A binder for this site on the DUF4489 domain-containing protein from Eubacteriales faces a problem of mixed chemistry. The target's strands present arginines beside isoleucines and a valine, while its loops offer a proline and exposed backbone groups. Covering the nonpolar surface also takes water away from the neighboring polar groups, which then need new partners. All structures and binding outcomes described here are predictions from modeled complexes of the two proteins, not measurements.

Target sequence: MKICFGEPLLNCGKIYKNSFSSKLIKNNLPINLASVQVNTRNIKNPYVLINYSQNLEFEFGGFNPVISIVYRLILRSNYTGDIKVLECWNYRASEVIPTTVQEFNTIEPLVVNFCDYLGDSCNNSFTYILQIAETVTQNTSFNISNQEMSAIVSSGR

Starting binder: NIRKKIAKKLMKKLKKLLKKFKNKKLDDEDVEEIKEDMEDAMDQLMSLMVVEAEDDDDDDDDSDDYFRKKYPEEYEIIEEVLDVLNQ

Modelled complex:
């Protein structure tokens, strides 16, 4: 049996403290959720698997409730500060006007994954940042909890 | 606008943190807390730059220095913060 060369390197991320969250949400500005650092030194043709998970709790209360959250993944070079947008995902839930107003509450686990090819370069230290890029709510309140972010760096072929 | 006002506050916060970092009475816990606060503020500032840049018709998406050229004042502070974080 042949074992693949290069052992994967697991990196655990951090969760941002929301010092500006209420002001940022009110003004529809981005909110950093989590980030994880990777170093690709001595890894040939590195690929990085990014995992992020959270609970999303939300409550509908009123007519035509809507929640929409756009998640965005950004790559930052730790040497230069150069940034690149990698991918976006949208979570959306809505309801048509009911004949009676009902409150609806749910907690949903959400997961995003992304596989990034970094390639060989002299720049080998990076930070992946997951953020909320945009939030739209109507007759809906929400909370995010149980956040986790990690990265696995592996050699590609 | 409100985005630029928040960006200015973040730049001011970063300057304060950089000054605080140079204080020689810091223990290891204080240093790590300041570095974390620096990174959080820098990352928020960068997030605001990404939102502003998305309004441009920019197909130079392979330009590694696009944000540095567009936001030179911000990047002077960002570079100093990165120097601290990389210590």
């Amino acid at each position: 049996m042949k074992i693949c060369f290069g052992e994967p390197l697991l990196n655990c991320g951090k969760i941002y403290k929301n010092s500006f969250s209420s002001k940022l949400i009110k003004n529809n500005l981005p909110i950093n959720l989590a980030s994880v650092q990777v170093n690709t030194r001595n890894i040939k043709n590195p690929y990085v698997l990014i995992n992020y998970s959270q609970n999303l709790e939300f409550e509908f209360g009123g007519f035509n409730p809507v929640i929409s959250i756009v998640y965005r993944l950004i790559l930052r070079s730790n040497y230069t500060g150069d940034i690149k947008v990698l991918e976006c995902w949208n979570y959306r839930a809505s309801e048509v006007i009911p004949t009676t107003v009902q409150e609806f509450n749910t907690i949903e686990p959400l997961v995003v994954n992304f596989c990034d090819y970094l390639g060989d370069s002299c720049n080998n230290s990076f930070t992946y940042i997951l953020q909320i890029a945009e939030t739209v709510t109507q007759n809906t309140s929400f909370n995010i909890s149980n956040q986790e972010m990690s990265a696995i760096v592996s050699s590609g072929r | 606008n409100i985005r630029k006002k928040i960006a200015k506050k973040l730049m001011k916060k970063l300057k304060k943190l950089l000054k605080k970092f140079k204080n020689k009475k810091l223990d290891d816990e204080d240093v790590e807390e300041i570095k974390e606060d620096m990174e959080d503020a820098m990352d928020q500032l960068m997030s605001l730059m990404v939102v502003e840049a998305e309004d441009d018709d920019d197909d130079d998406d392979d330009s590694d220095d696009y944000f540095r050229k567009k936001y030179p004042e911000e990047y002077e502070i960002i570079e100093e913060v990165l120097d601290v974080l990389n210590q």

The binder's second helix supplies most of the starting interface, running from target Lys14 and Arg76 past Pro30 to Arg72. Its third and fourth helices meet the target segment from Asn78 to Ile83. Each variant is built on the best design so far, called the template, and compared with it.

## Variant 1

The combination p.Ile6Glu + p.Val51Asp + p.Leu82Ile is predicted to improve binding. In helix 2, Asp51 keeps the valine's contact with target Pro30 and adds a salt bridge to target Arg72. Position 6, in helix 1, shifts from target Lys23 to Leu29. In helix 4, Ile82 rests against target Thr80 and Gly81, which leucine only grazed. Charge pairing or closer packing may contribute, but their effects cannot be separated. All three replacements enter the template.

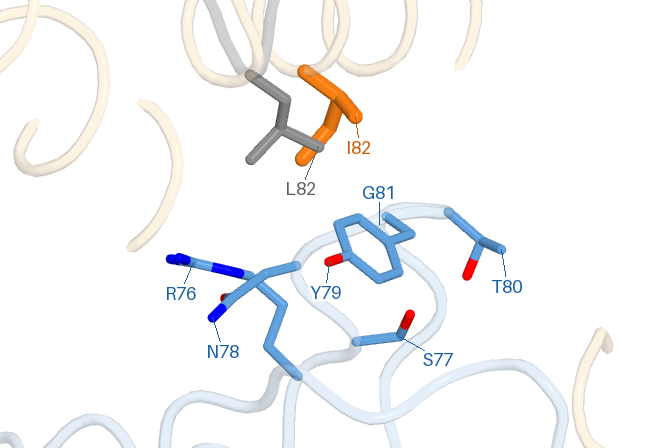
The p.Leu82Ile site, with the old side chain gray, the new one orange and target residues Arg76 to Gly81 blue. In every panel, a dashed line is a polar contact in that particular model; the discussion ignores those that don't recur across predictions.

## Variant 2

Introducing p.Glu6Gln + p.Glu39Tyr + p.Arg68Gln is predicted to impair binding severely. No reliable pose emerges, so only the old contacts offer clues. Binder Glu39, in helix 2, bonds to target Gln37 and Arg76; binder Arg68, in helix 3, holds target Asp82 and the Thr80 backbone; binder Glu6 touches target Leu29. Neutral side chains cannot preserve the salt bridges, a plausible cause of the loss.

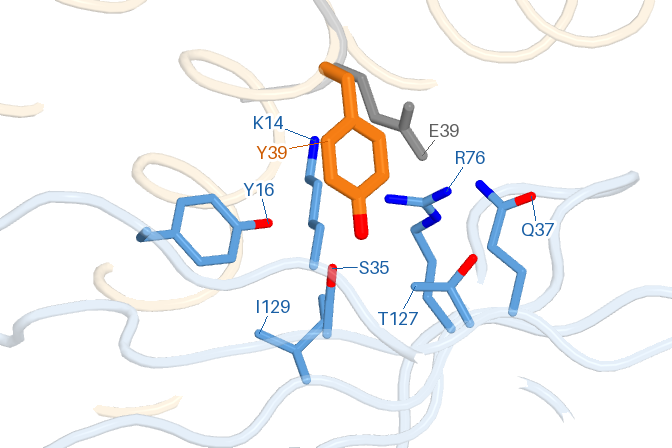
The p.Glu39Tyr replacement, superimposed on the template's pose, near target Lys14, Gln37 and Arg76.

## Variant 3

The set p.Lys15Arg + p.Leu48Val + p.Val50Ile is predicted to impair binding. In helix 2, the shorter Val48 nearly loses the contact that leucine makes with target Pro30, while Ile50 adds target Ile83 to its existing neighbors. Position 15, in helix 1, has no lasting contact in either form. Poorer coverage of the proline may outweigh the added packing, although no replacement is tested alone.

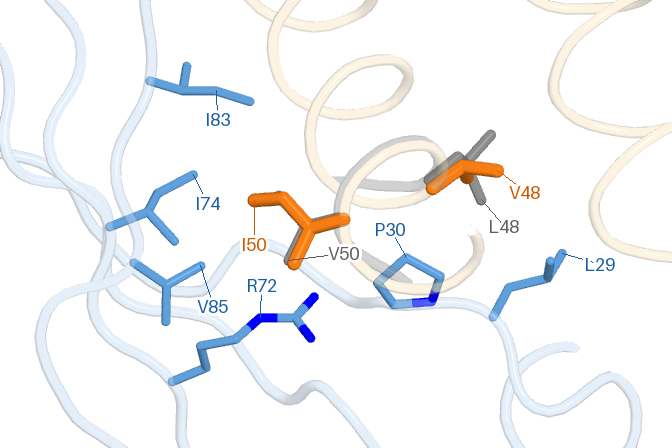
The p.Leu48Val + p.Val50Ile replacements beside target Pro30, Arg72, Ile74, Ile83 and Val85.

## Variant 4

Together, p.Met46Ile + p.Ser47Ala are predicted to improve binding. Binder Met46 touches target Arg76, Gly81 and Ile83, whereas isoleucine keeps only Ile83. Binder Ala47 stays against target Pro30 but gives up serine's hydrogen bonds to target Asn32 and Gln131. Although binder Tyr75 now reaches target Ile83, the contacts do not readily explain the gain. Alanine may stabilize helix 2, and isoleucine has less flexibility to lose than methionine. Both replacements are carried forward.

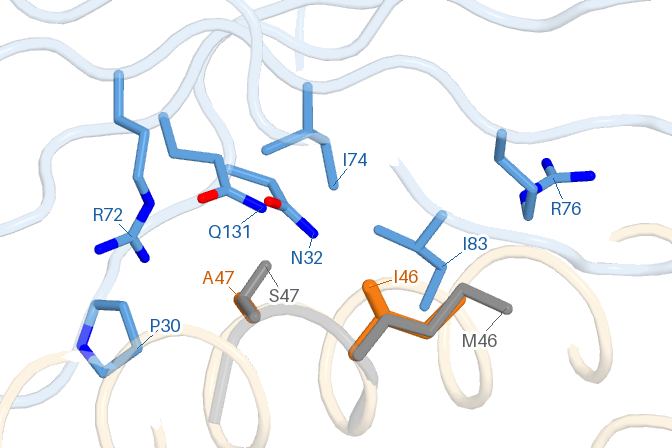
The p.Met46Ile + p.Ser47Ala replacements among target Pro30, Asn32, Arg76, Ile83 and Gln131.

## Variant 5

With p.Glu36Arg + p.Glu54Arg + p.Tyr75Met, predicted binding is essentially unchanged. In helix 2, Arg54 puts a like charge beside target Arg72 in place of a salt bridge, and Arg36 finds no stable partner. In helix 4, Met75 loses tyrosine's hydrogen bond to the target Gly81 backbone. These interactions may be dispensable, or new packing by binder Ile46 and Val50 may compensate. The template is retained.

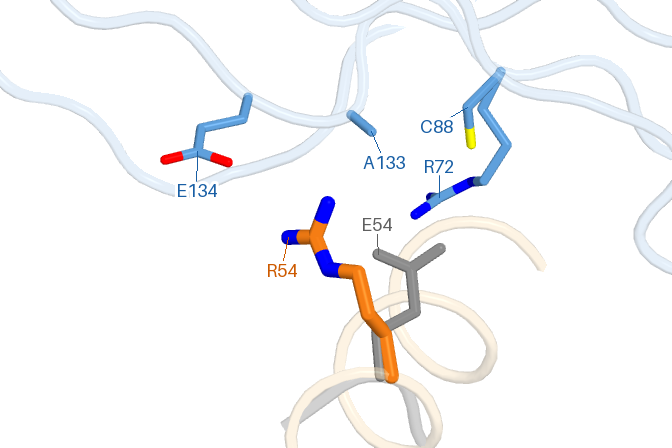
The p.Glu54Arg replacement near target Arg72, Cys88, Ala133 and Glu134.

## Variant 6

The pair p.Gln44Asp + p.Asp64Asn is predicted to leave binding about the same. Asp44, in helix 2, forms a hydrogen bond to target Asn32, which glutamine hardly reaches. Binder loop residue 64 lies against target Asp82 as either acid or amide. The new bond may do little more than replace one with water, and neither replacement is kept.

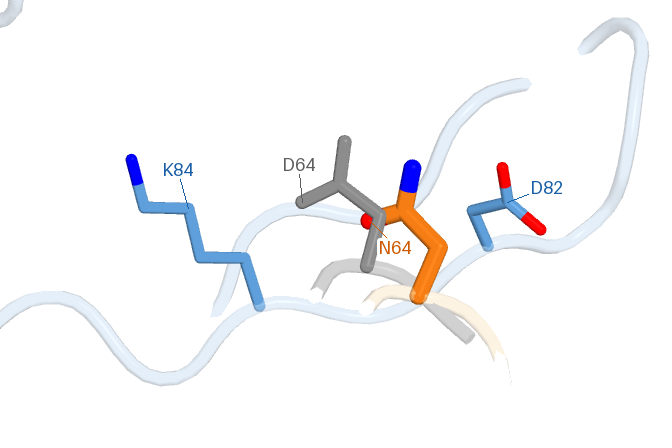
The p.Asp64Asn replacement beside target Asp82 and Lys84.

## Variant 7

Combining p.Val50Ile + p.Tyr75Arg is predicted to impair binding. Binder Ile50 gains target Ile74 and Val85, while binder Arg75 gains a salt bridge to target Asp82 and a hydrogen bond to the Thr80 backbone. However, binder Arg68 loses its own bond to that backbone, position 75 leaves target Ile83, and binder Glu54 no longer packs against target Arg72. The new interactions may therefore come at the expense of existing ones.

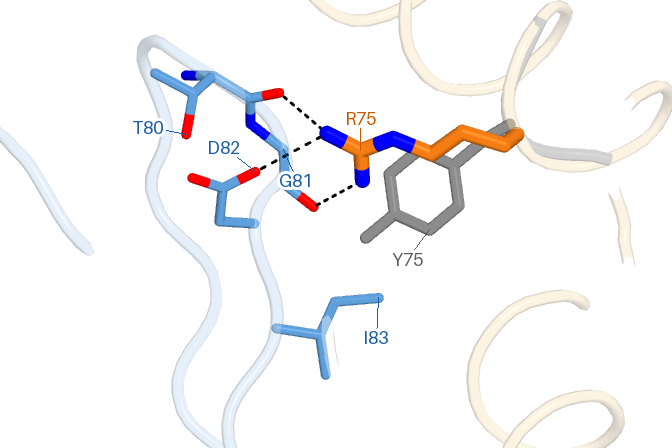
The p.Tyr75Arg replacement against target Thr80, Gly81, Asp82 and Ile83.

## Variant 8

Little change in binding is predicted for p.Asp61Arg + p.Asp64Asn. Both lie in an acidic binder loop. Position 61 has no persistent target contact before or after, and Asn64 drifts from target Asp82. Contacts appear elsewhere, including a salt bridge from binder Glu6 to target Lys23, without evident benefit. The loop seems peripheral, and the template stands.

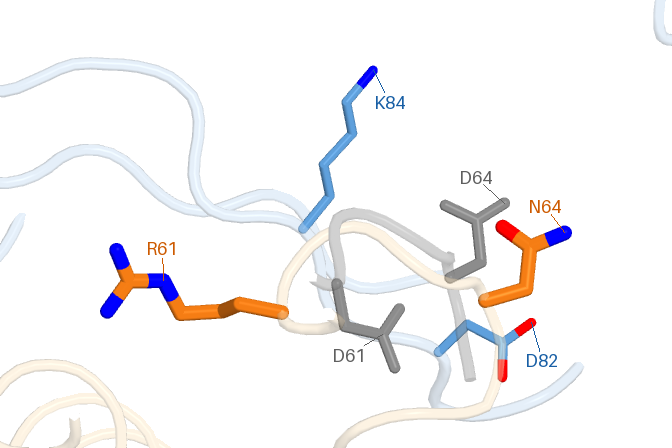
The p.Asp61Arg + p.Asp64Asn replacements, shown with target Asp82 and Lys84.

## Variant 9

The replacements p.Asp43Asn + p.Asp51Ser + p.Arg68Ala are predicted to impair binding greatly. In helix 2, Asn43 and Ser51 make hydrogen bonds to target Arg76 and Arg72, respectively, where the aspartates made salt bridges. Binder Ala68 loses both target Asp82 and the Thr80 backbone. Neutral hydrogen bonds apparently cannot make up for the lost charge pairs, though this variant does not show which pair matters most.

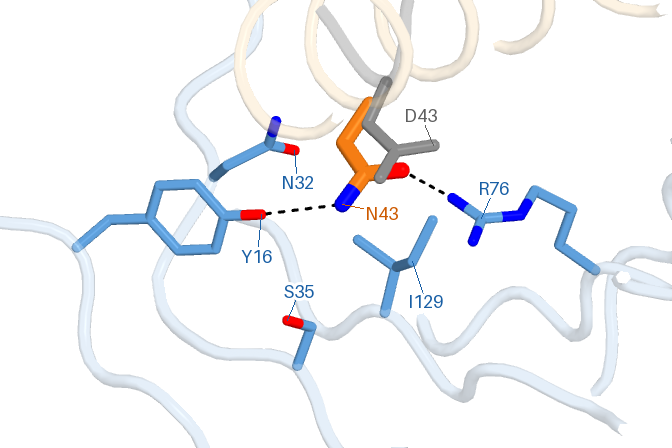
The p.Asp43Asn replacement among target Tyr16, Asn32, Arg76 and Ile129.

## Variant 10

Binding is predicted to hold steady with p.Asp64Asn + p.Tyr75Arg. Binder Arg75 again engages target Asp82 and Thr80, and binder Arg68 again loses its backbone bond. Unlike variant 7, this design retains binder Val50, and its Asn64 bonds to the target Ile83 backbone. Either difference could explain the milder result. The template remains as it is.

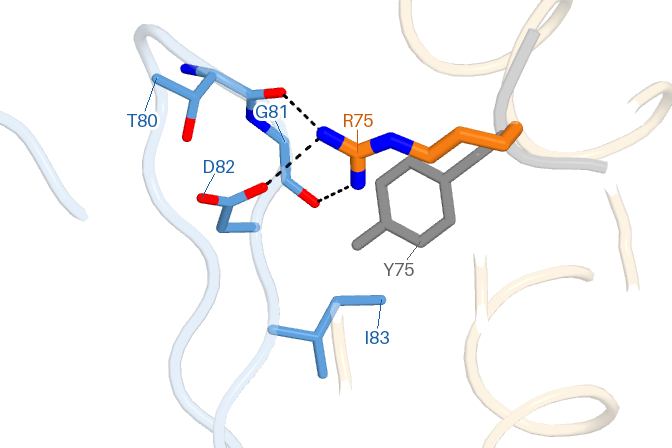
The p.Tyr75Arg replacement alongside the target segment from Thr80 to Ile83.

## Variant 11

A large impairment of binding is predicted for p.Glu39Lys + p.Ala47Gln. The complex cannot be modeled with confidence. In the template, binder Glu39 pairs with target Arg76, so lysine would turn attraction into repulsion. Glutamine may also crowd the place where binder Ala47 meets target Pro30. Either could be responsible, although variant 2 also removes the acid at binder position 39 and fares similarly.

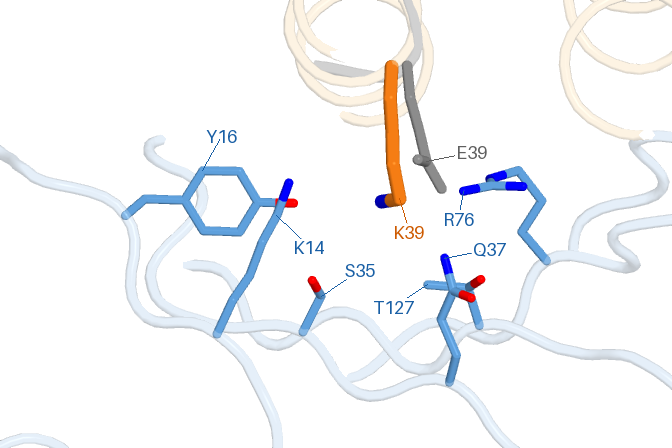
The p.Glu39Lys replacement, overlaid on the template's pose, near target Lys14, Gln37 and Arg76.

## Variant 12

Making p.Asp43Gln + p.Ile46Val + p.Val50Asn is predicted to impair binding sharply. With no dependable pose, the explanation rests on the template. Binder Gln43 would forfeit the salt bridge to target Arg76, Val46 would offer less surface to target Ile83, and Asn50 would put an amide where valine leans on target Arg72. Helix 2 may thus lose charge pairing and nonpolar packing together.

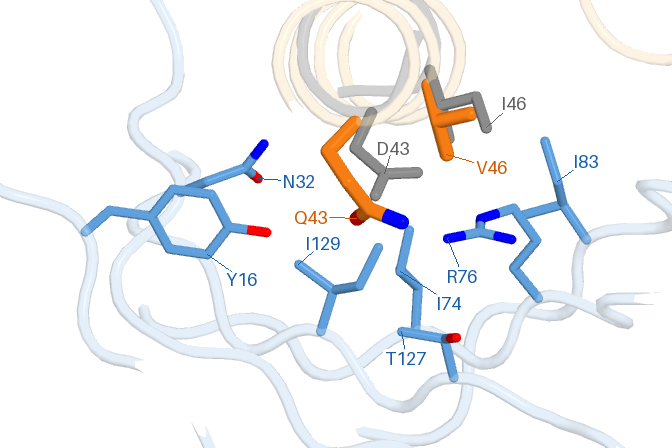
The p.Asp43Gln + p.Ile46Val replacements, placed on the template's pose, with target Asn32, Arg76, Ile83 and Ile129.

## Variant 13

The combination p.Gln44Asp + p.Val50Ile + p.Asp64Asn is predicted to be neutral for binding. Binder Asp44 and Asn64 form hydrogen bonds to target Asn32 and Asp82, respectively. Binder Ile50 reaches target Ile74 and Val85, while binder Glu54 loses packing against target Arg72. Isoleucine thus appears tolerable in some settings, but its extra contacts accompany no gain here or in variants 3 and 7. Nothing is carried forward.

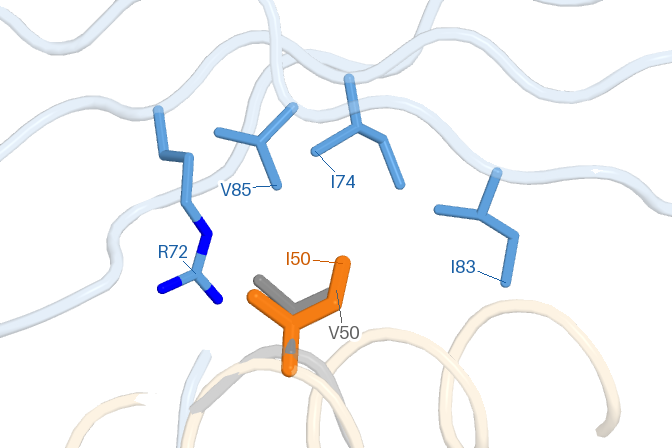
The p.Val50Ile replacement beside target Arg72, Ile74, Ile83 and Val85.

## Variant 14

For p.Leu48Tyr + p.Phe67Tyr + p.Ile82Val, predicted binding roughly matches that of the template, which is kept. Binder Tyr48 still covers target Pro30, and Tyr67, in helix 3, still covers target Ile83. Binder Val82 keeps target Tyr79 and trades Gly81 for Thr80. Compared with the valine of variant 3, tyrosine suggests that binder position 48 needs sufficient reach more than a particular shape.

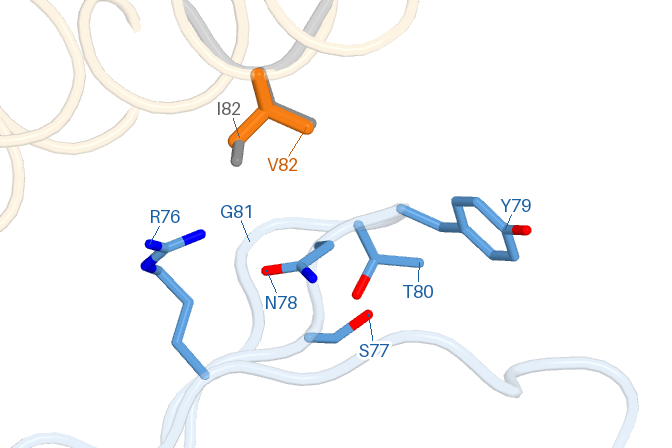
The p.Ile82Val replacement next to target residues Arg76 to Gly81.

## Variant 15

No appreciable change in binding is predicted for p.Gln44Glu + p.Asp51Val + p.Glu54Met. Binder Val51 contacts target Pro30 and Ala133, Met54 lies along target Arg72, and Glu44 only brushes target Asn32. Both salt bridges to target Arg72 disappear, so nonpolar packing seems an adequate substitute there. This cautions against crediting binder Asp51 alone for variant 1. The template is unchanged.

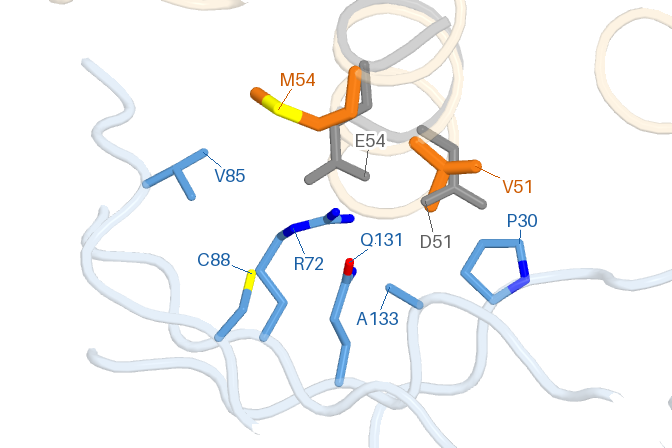
The p.Asp51Val + p.Glu54Met replacements around target Pro30, Arg72, Val85 and Ala133.

## Variant 16

The pair p.Tyr75Trp + p.Val84Ile is predicted to impair binding. Binder Trp75 spreads over target Gly81 to Ile83 without tyrosine's backbone hydrogen bond, and binder Arg68 loses its bond to target Thr80. Position 84, in helix 4, makes no consistent target contact. Because methionine at binder position 75 also lacks the hydrogen bond yet is tolerated in variant 5, disturbance by the bulky indole is a likelier explanation than that missing bond alone.

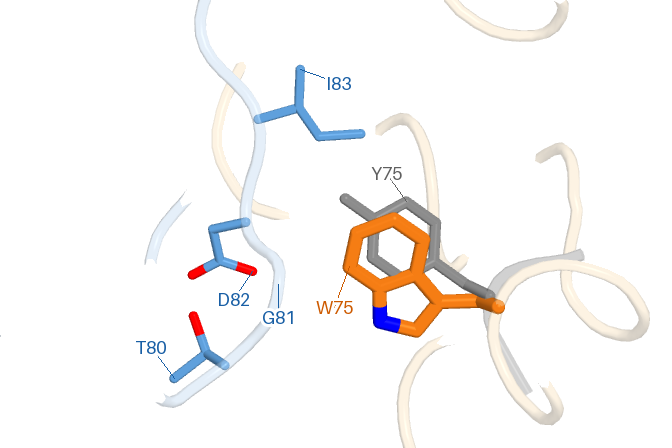
The p.Tyr75Trp replacement against target Thr80, Gly81, Asp82 and Ile83.

## Variant 17

Introducing p.Asp43Asn + p.Asp51Ser is predicted to impair binding severely. No trustworthy pose results, but the replacements remove acids that pair with target Arg76 and Arg72. Binder Arg68 is intact, so its removal in variant 9 is not required for a large loss. Since variant 15 tolerates losing binder Asp51, Asp43 is the likelier critical residue, although a penalty specific to serine remains possible.

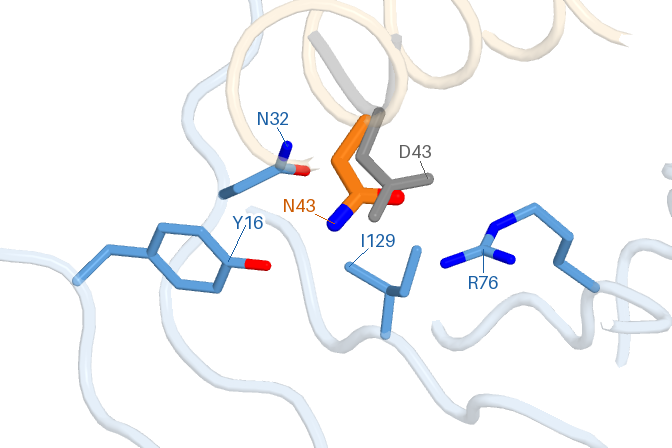
The p.Asp43Asn replacement, superimposed on the template's pose, with target Tyr16, Asn32, Arg76 and Ile129.

## What the target favors

The best design is variant 4, which carries p.Ile6Glu + p.Met46Ile + p.Ser47Ala + p.Val51Asp + p.Leu82Ile. Its interface is modeled with confidence, and it is predicted to bind better than the starting design.

Final binder: NIRKKEAKKLMKKLKKLLKKFKNKKLDDEDVEEIKEDMEDAMDQLIALMVDEAEDDDDDDDDSDDYFRKKYPEEYEIIEEVIDVLNQ

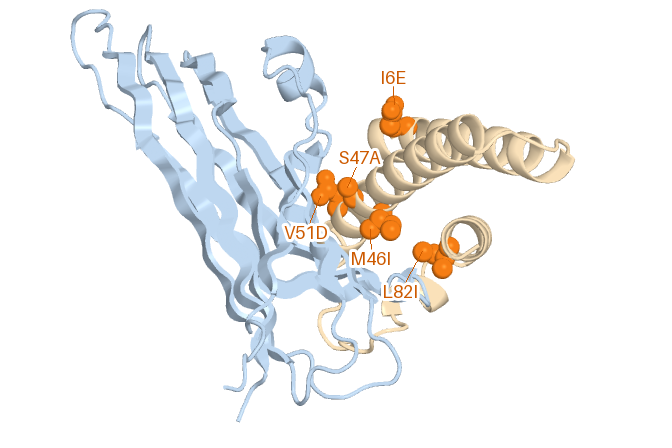
The whole final complex, with the target pale blue, the binder pale orange and side chains that differ from the start as orange spheres.

Above all, the predictions favor acids at binder positions 39 and 43, facing target Arg76. Every severe loss involves replacing one of them, though always alongside other changes. Target Arg72 appears less demanding, accepting either acids or nonpolar side chains at binder positions 51 and 54.

Between these sites, the favored binder has isoleucine at 46 against target Ile83, and a small alanine at 47 with a longer side chain at 48 against target Pro30. Valine suffices at binder position 50. Along target Tyr79 to Ile83, the models support an aromatic ring at binder position 67, arginine at 68, tyrosine at 75 and a branched nonpolar residue at 82.

The predictions argue against neutralizing or reversing the charges facing target Arg76 and, more tentatively, against shortening binder residue 48 or placing tryptophan at 75. They favor preserving this central charge pairing and compact packing over adding contacts at the margins.